User: The target is HI_1627, a RutC family protein from Haemophilus influenzae.

Target sequence: MTIQRILPSARLSEVSIHNNLAYFAGQVPELTIEQNAYEQTKEVLGLIDKLLAKIGSNKSNILTAQIFLADMKDYAQLNQAWDEWVDHVSPPSRATVEAKLADPHWKVEIVIIATC

Starting nanobody (VHH): QVQLVESGGGLVQAGGSLRLSCAASGFTVSSYNNAWYRQAPGKQRELVAAISKDGDTYYADFVKGRFTISRGNAKNTVYLQMNSLSVEDTAVYYCATYYRTESGGRKIYWGQGTQVTVSS

Here is the predicted structure of the unmutated complex.
């Protein structure tokens, strides 16, 4: 089967789909870059929702979420936004780790795999 | 050259409304993310509202429900409709346009600002 590319650019595709599995590029804040981790996480989760909708999927179909925090002190703010957003009936597998992100303004980056 | 020129500020009584305009030249506003920031005397500049090139919006908690960011693409202009103004909204309001570069950084273009003064 061929790989479907969603929103490709010169360096990456926002989503790559093969065998009904969707692999997302890491989602990062673009509008809330000077805001706290709660606001940045809300934006990132909103971007994820929009990409899921674009491929005919939704948050209940997320298999796994890898979360990268620039600073682990932001874990509570991350979880506040996450708990307001997540489908509590069908939550994804999740891992959260600290990592130096590619832009110093990013407090959070989230990578998901979902079914579609 | 890229230019952002704000207008529509002024003196308004508490509870009143203002509409700020940010006229852009040298680029097309709908191709970029746009934002309104404000800075009160002695305070740091803070984000008020933002709109992505795809039309998605973000509002800071203190302004949600009272302000609306929008675009007039025919006039190449970004707007901020401000309703139910209070004294705490007194600040210089700045228009900003930003774009993520291929290196992962960003570039921000700022306007000169327009004063909003809310009297009690």
């Amino acid at each position: 089967m061929t790989i479907q590319r969603i929103l490709p650019s010169a360096r990456l595709s926002e989503v790559s789909i093969h065998n009904n599995l969707a692999y997302f590029a890491g989602q990062v804040p673009e509008l809330t870059i000077e805001q706290n981790a709660y606001e940045q996480t809300k934006e990132v989760l909103g971007l994820i929702d929009k990409l899921l909708a674009k491929i005919g999927s939704n948050k209940s179909n997320i298999l796994t979420a890898q979360i990268f925090l620039a600073d682990m002190k932001d874990y509570a703010q991350l979880n506040q936004a996450w708990d307001e957003w997540v489908d509590h009936v069908s939550p994804p597998s999740r891992a959260t780790v600290e990592a130096k992100l590619a832009d110093p303004h990013w407090k959070v980056e989230i990578v998901i795999i979902a079914t579609c | 050259q890229v230019q952002l020129v704000e207008s529509g500020g002024g003196l308004v009584q508490a509870g009143g409304s203002l509409r700020l305009s940010c006229a852009a030249s040298g680029f097309t506003v709908s191709s970029y993310n746009n934002a309104w920031y404000r800075q009160a005397p002695g305070k740091q500049r803070e984000l008020v509202a933002a709109i992505s090139k795809d039309g998605d919006t973000y509002y800071a908690d203190f302004v949600k429900g009272r302000f609306t960011i929008s675009r007039g693409n025919a006039k190449n202009t970004v707007y901020l409709q401000m309703n139910s103004l209070s004294v705490e909204d007194t600040a210089v309001y700045y228009c900003a346009t930003y774009y993520r570069t291929e290196s992962g950084g960003r570039k921000i273009y700022w306007g000169q600002g327009t004063q909003v003064t809310v009297s009690s």

What is the site like?

Expert: It consists mainly of two target loops, P29 to Q35 and A102 to W106, and helical residues between Y38 and K50. Numbering is sequential along each chain, not by an antibody scheme. All structures and outcomes here are computed predictions, and none comes from an experiment.

User: Each step modifies the best design so far, the parent sequence. What does R100N in CDR3 do?

Expert: The starting binder has no reliable pose, so its R100 has no assignable contacts. The prediction is essentially unchanged, and the mutation is dropped. The pose remains uncertain.

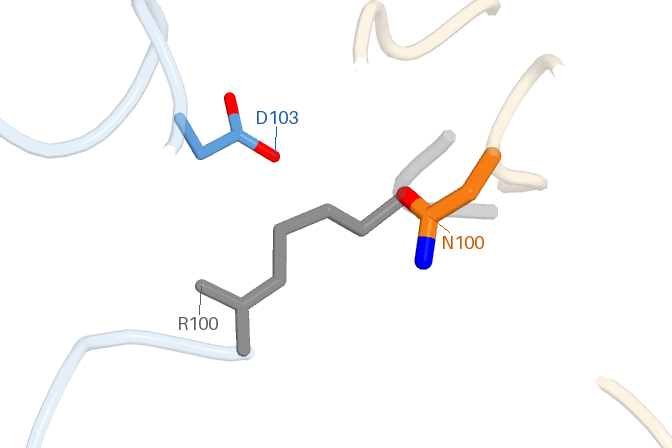
R100N near target D103, with the old binder laid onto the new pose, the old side chain gray, the new one orange and target residues blue. Each close-up shows one of several predicted models, with close polar atoms joined by dashes; the description keeps to bonds found in a majority of the models.

User: What about A50L/G104R, in CDR2 and CDR3?

Expert: Neither original residue can be placed against the target. The pair comes out behind in the prediction and is discarded. With the pose still unsettled, contacts cannot explain why.

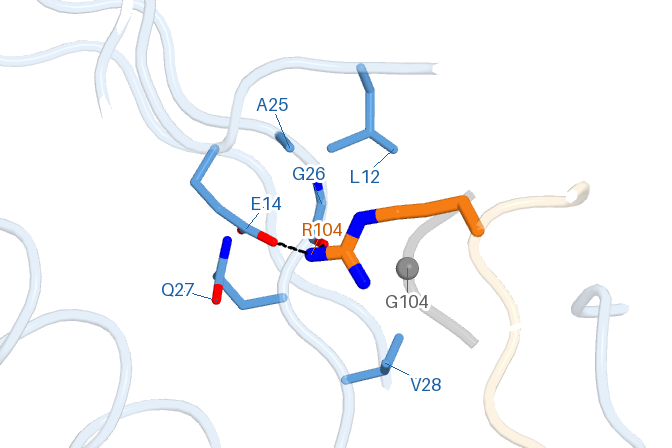
G104R, with the old binder laid onto the new pose, near target L12, E14 and A25 to V28.

User: And R106Y in CDR3?

Expert: Binder R106 likewise has no dependable contacts. The modelled interface improves greatly, making this the parent sequence. In the now defined pose, binder Y106 rests against target I33 and W106, and its backbone hydrogen-bonds to target D103. An aromatic ring probably suits that hydrophobic patch better than a flexible, charged arginine.

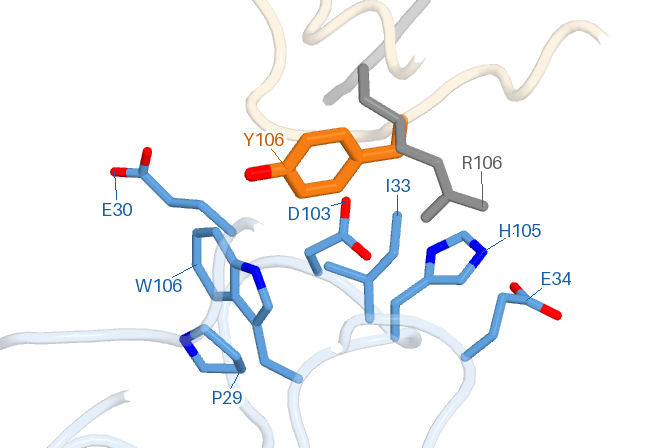
R106Y among target residues including I33, D103, H105 and W106.

User: What happens with D56N/I108F?

Expert: In CDR2, D56 forms a salt bridge with target K50, while CDR3's I108 lies against target I33 and E34. This step comes out ahead in the prediction, and both mutations are kept. Binder N56 hydrogen-bonds to K50, and F108 keeps the isoleucine's partners. Binder Y37 and R100 gain hydrogen bonds to target E34 and the A102 backbone, respectively. The larger ring may cover I33 better, but neither mutation can be credited alone.

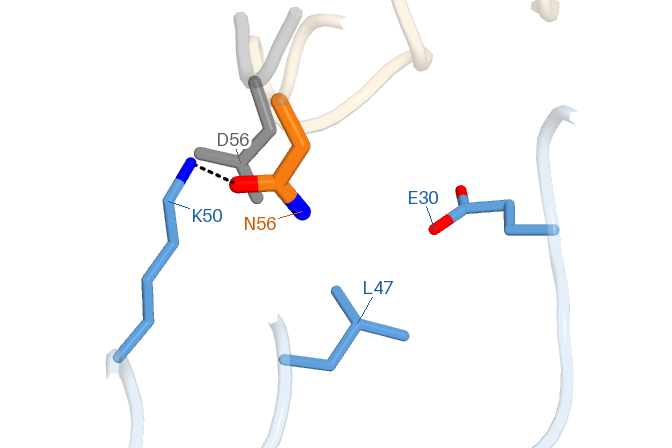
D56N with target E30, L47 and K50.

User: How does I51Y/N56Y/T57I fare in CDR2?

Expert: Binder I51 and T57 only graze target L31, and N56 hydrogen-bonds to target K50. The prediction stays level, so the parent sequence stands. Binder Y56 lies against target L31, G46 and L47, while Y51 remains marginal and I57 has no lasting contact. New packing may offset the lost bond.

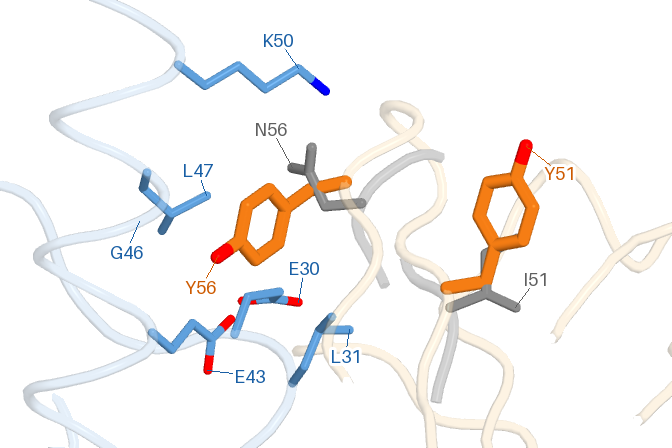
N56Y and I51Y with target residues including L31, G46, L47 and K50.

User: What does R100M do?

Expert: Binder R100 touches target D103 and W106, forms a salt bridge with D103 and hydrogen-bonds to the A102 backbone. The modelled interface holds steady, and the mutation is not kept. Methionine preserves the packing without either polar bond, suggesting that the long side chain matters more than its charge.

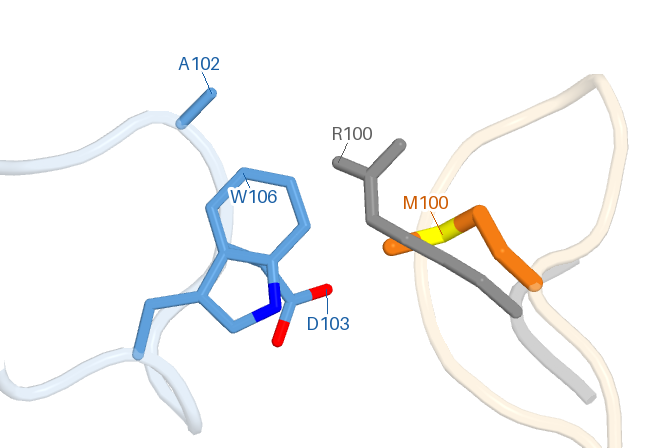
R100M with target A102, D103 and W106.

User: And R100V/F108I?

Expert: Binder R100 reaches target A102, D103 and W106, and F108 covers target I33 and E34. The modelled interface deteriorates, so both stay. Binder V100 makes no stable contact, and although I108 touches the same pair, binder Y37 loses its hydrogen bond to E34. Valine may be too short, though losing the ring could also matter.

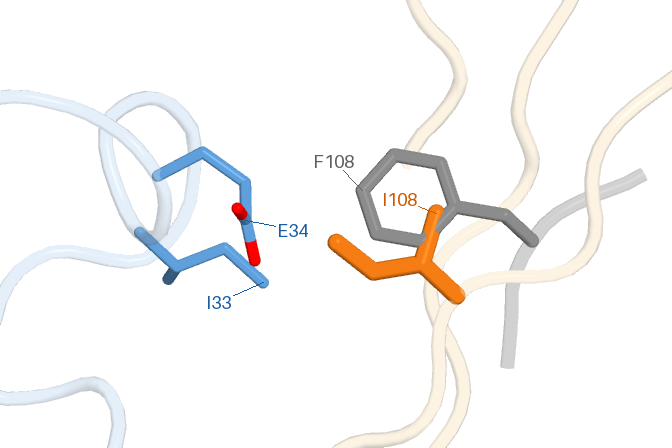
F108I with target I33 and E34.

User: What about Y58A in CDR2?

Expert: Binder Y58 lies across target L31, T32 and E39. The prediction hardly moves, and the parent sequence is retained. Alanine touches only L31, while binder N33 gains packing against target E30. The tyrosine appears dispensable in this setting.

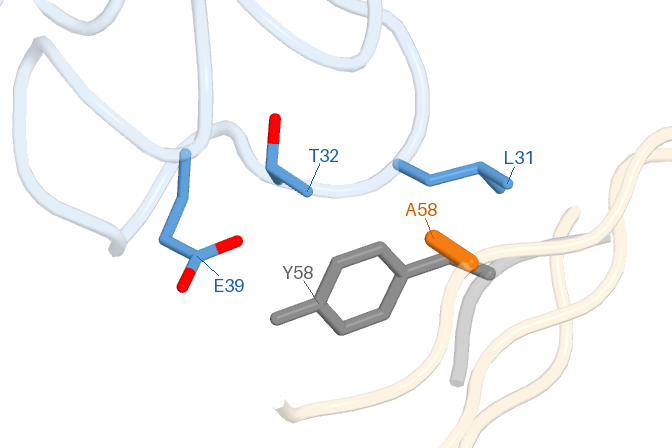
Y58A with target L31, T32 and E39.

User: What comes of N56E/Y98W?

Expert: Binder N56 hydrogen-bonds to target K50. In CDR3, Y98 touches target I33 and hydrogen-bonds to the L31 backbone. The pair probably comes out behind in the prediction and is set aside. Binder E56 forms a salt bridge with K50, and W98 contacts L31 and I33 while bonding to the target E30 backbone. Binder N33 and Y37 lose hydrogen bonds, so the bulky indole may disturb its neighbours, although its effect is not isolated.

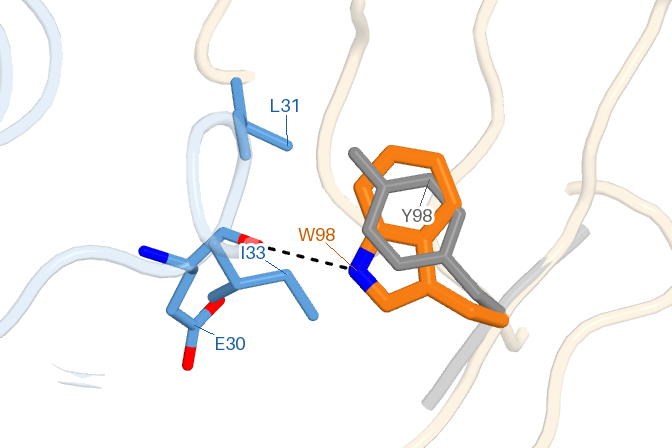
Y98W with target E30, L31 and I33.

User: How about K53R/N56D/G104N?

Expert: Binder K53 and G104 just brush target E30 and D103, respectively, and N56 bonds to target K50. This step falls behind in the prediction and is discarded. Binder D56 regains the K50 salt bridge, R53 has no consistent partner, and N104 skims target A102 to P104. Binder G105 loses its backbone bond to D103, perhaps because the loop needs the adjacent glycine's flexibility, but any of the mutations could contribute.

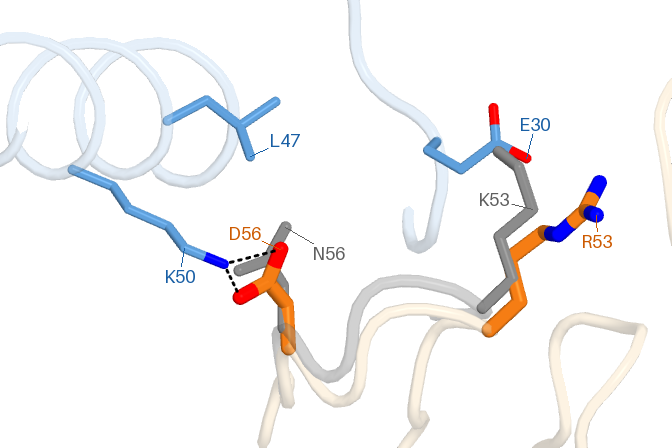
N56D and K53R with target E30, L47 and K50.

User: What does S52K/G105Y/Y106N do?

Expert: In CDR2, S52 sits against target E30 and L31. Binder G105 bonds through its backbone to target D103, while Y106 touches target I33, D103 and H105 and hydrogen-bonds to target W106. The predicted result is about even, leaving the parent sequence in place. The pose shifts: binder K52 forms a salt bridge with E30, Y105 leans on D103, and N106 makes little contact. The new arrangement may compensate for the ring lost at 106.

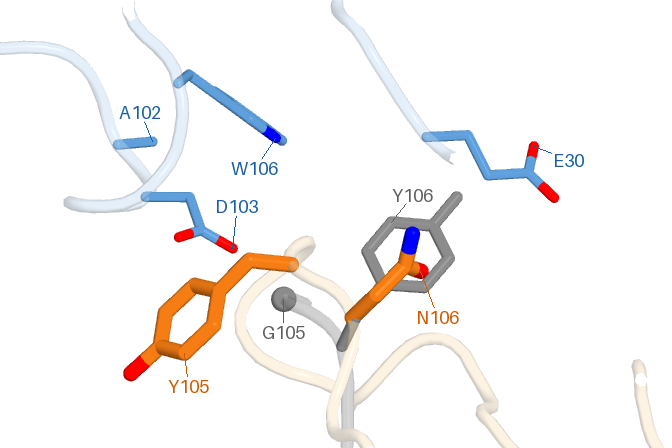
Y106N and G105Y, with the old binder laid onto the new pose, near target E30, A102, D103 and W106.

User: And D54K/Y58F/Y98F?

Expert: In CDR2, D54 sits near the similarly negative target E30. Binder Y58 touches target L31, T32 and E39, and Y98 contacts target I33 and bonds to the L31 backbone. The modelled interface improves, and all three join the parent sequence. Binder K54 forms a salt bridge with E30, F58 additionally reaches target K42 and E43, and F98 rests on L31 and I33. Framework D61 gains a hydrogen bond to target Y38. Turning repulsion into attraction and offering less polar rings could both help, but their shares are unknown.

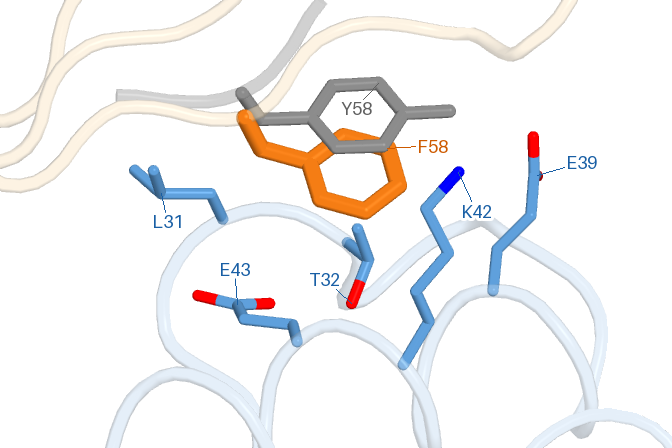
Y58F with target L31, T32, E39, K42 and E43.

User: What about S31N/T101G, in CDR1 and CDR3?

Expert: Neither binder residue touches the target consistently. The prediction shows no real difference, and the pair is not kept. The replacements make no lasting contact either, which likely explains the tolerance.

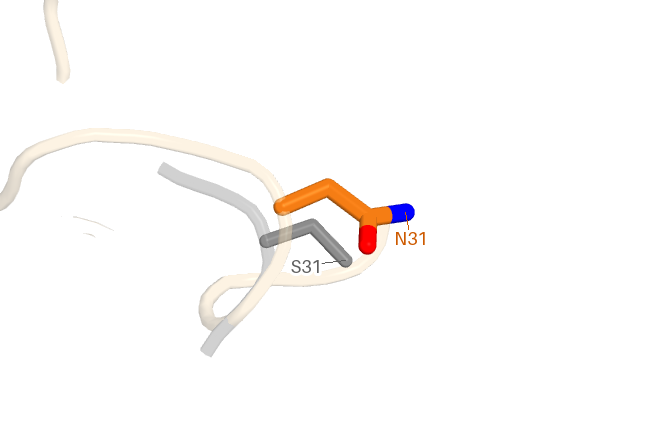
S31N, with no target residue near enough to draw.

User: What happens with F108H?

Expert: Binder F108 lies against target I33 and E34. The modelled interface deteriorates, so phenylalanine stays. Histidine scarcely reaches either residue, and binder F58 and D61 lose some contacts with the target helix. A smaller, more polar ring probably covers I33 less well.

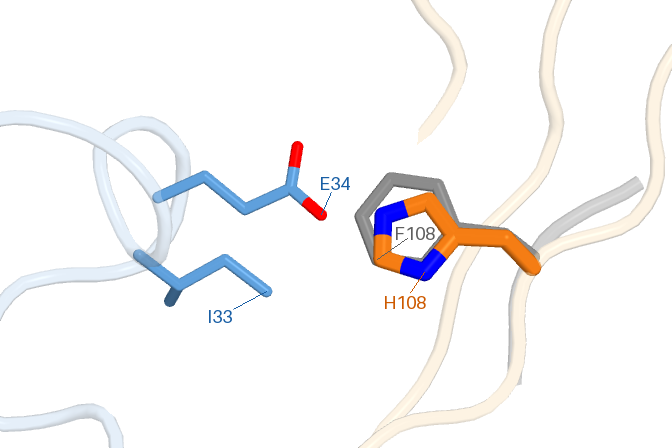
F108H with target I33 and E34.

User: Which design is best overall?

Expert: It carries D54K/D56N/Y58F/Y98F/R106Y/I108F and comes out far ahead of the start in the prediction, with a moderately confident interface.

Final sequence: QVQLVESGGGLVQAGGSLRLSCAASGFTVSSYNNAWYRQAPGKQRELVAAISKKGNTFYADFVKGRFTISRGNAKNTVYLQMNSLSVEDTAVYYCATFYRTESGGYKFYWGQGTQVTVSS

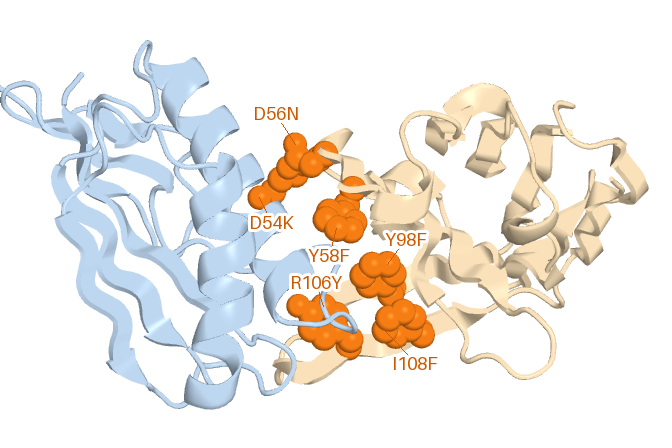
The final complex, with the target pale blue, the binder pale orange and side chains that differ from the start as orange spheres.

User: What does this target want from a binder?

Expert: The predictions favor aromatic cover over target L31, I33 and W106. The clearest evidence is for tyrosine at binder position 106, although a shifted pose manages without it, and for phenylalanine over histidine at 108. Phenylalanines at binder 58 and 98, with lysine at 54 facing target E30, are supported only as a group. Binder position 100 seems to suit a long side chain, arginine or methionine, that reaches target D103 and W106.

The predictions argue against shrinking binder F108. More tentatively, they disfavor acidic residues at binder 56: despite a salt bridge to target K50, these designs tend to trail those with asparagine, though always alongside other mutations. Valine at binder 100, tryptophan at 98 and replacements for G104 warrant similar caution.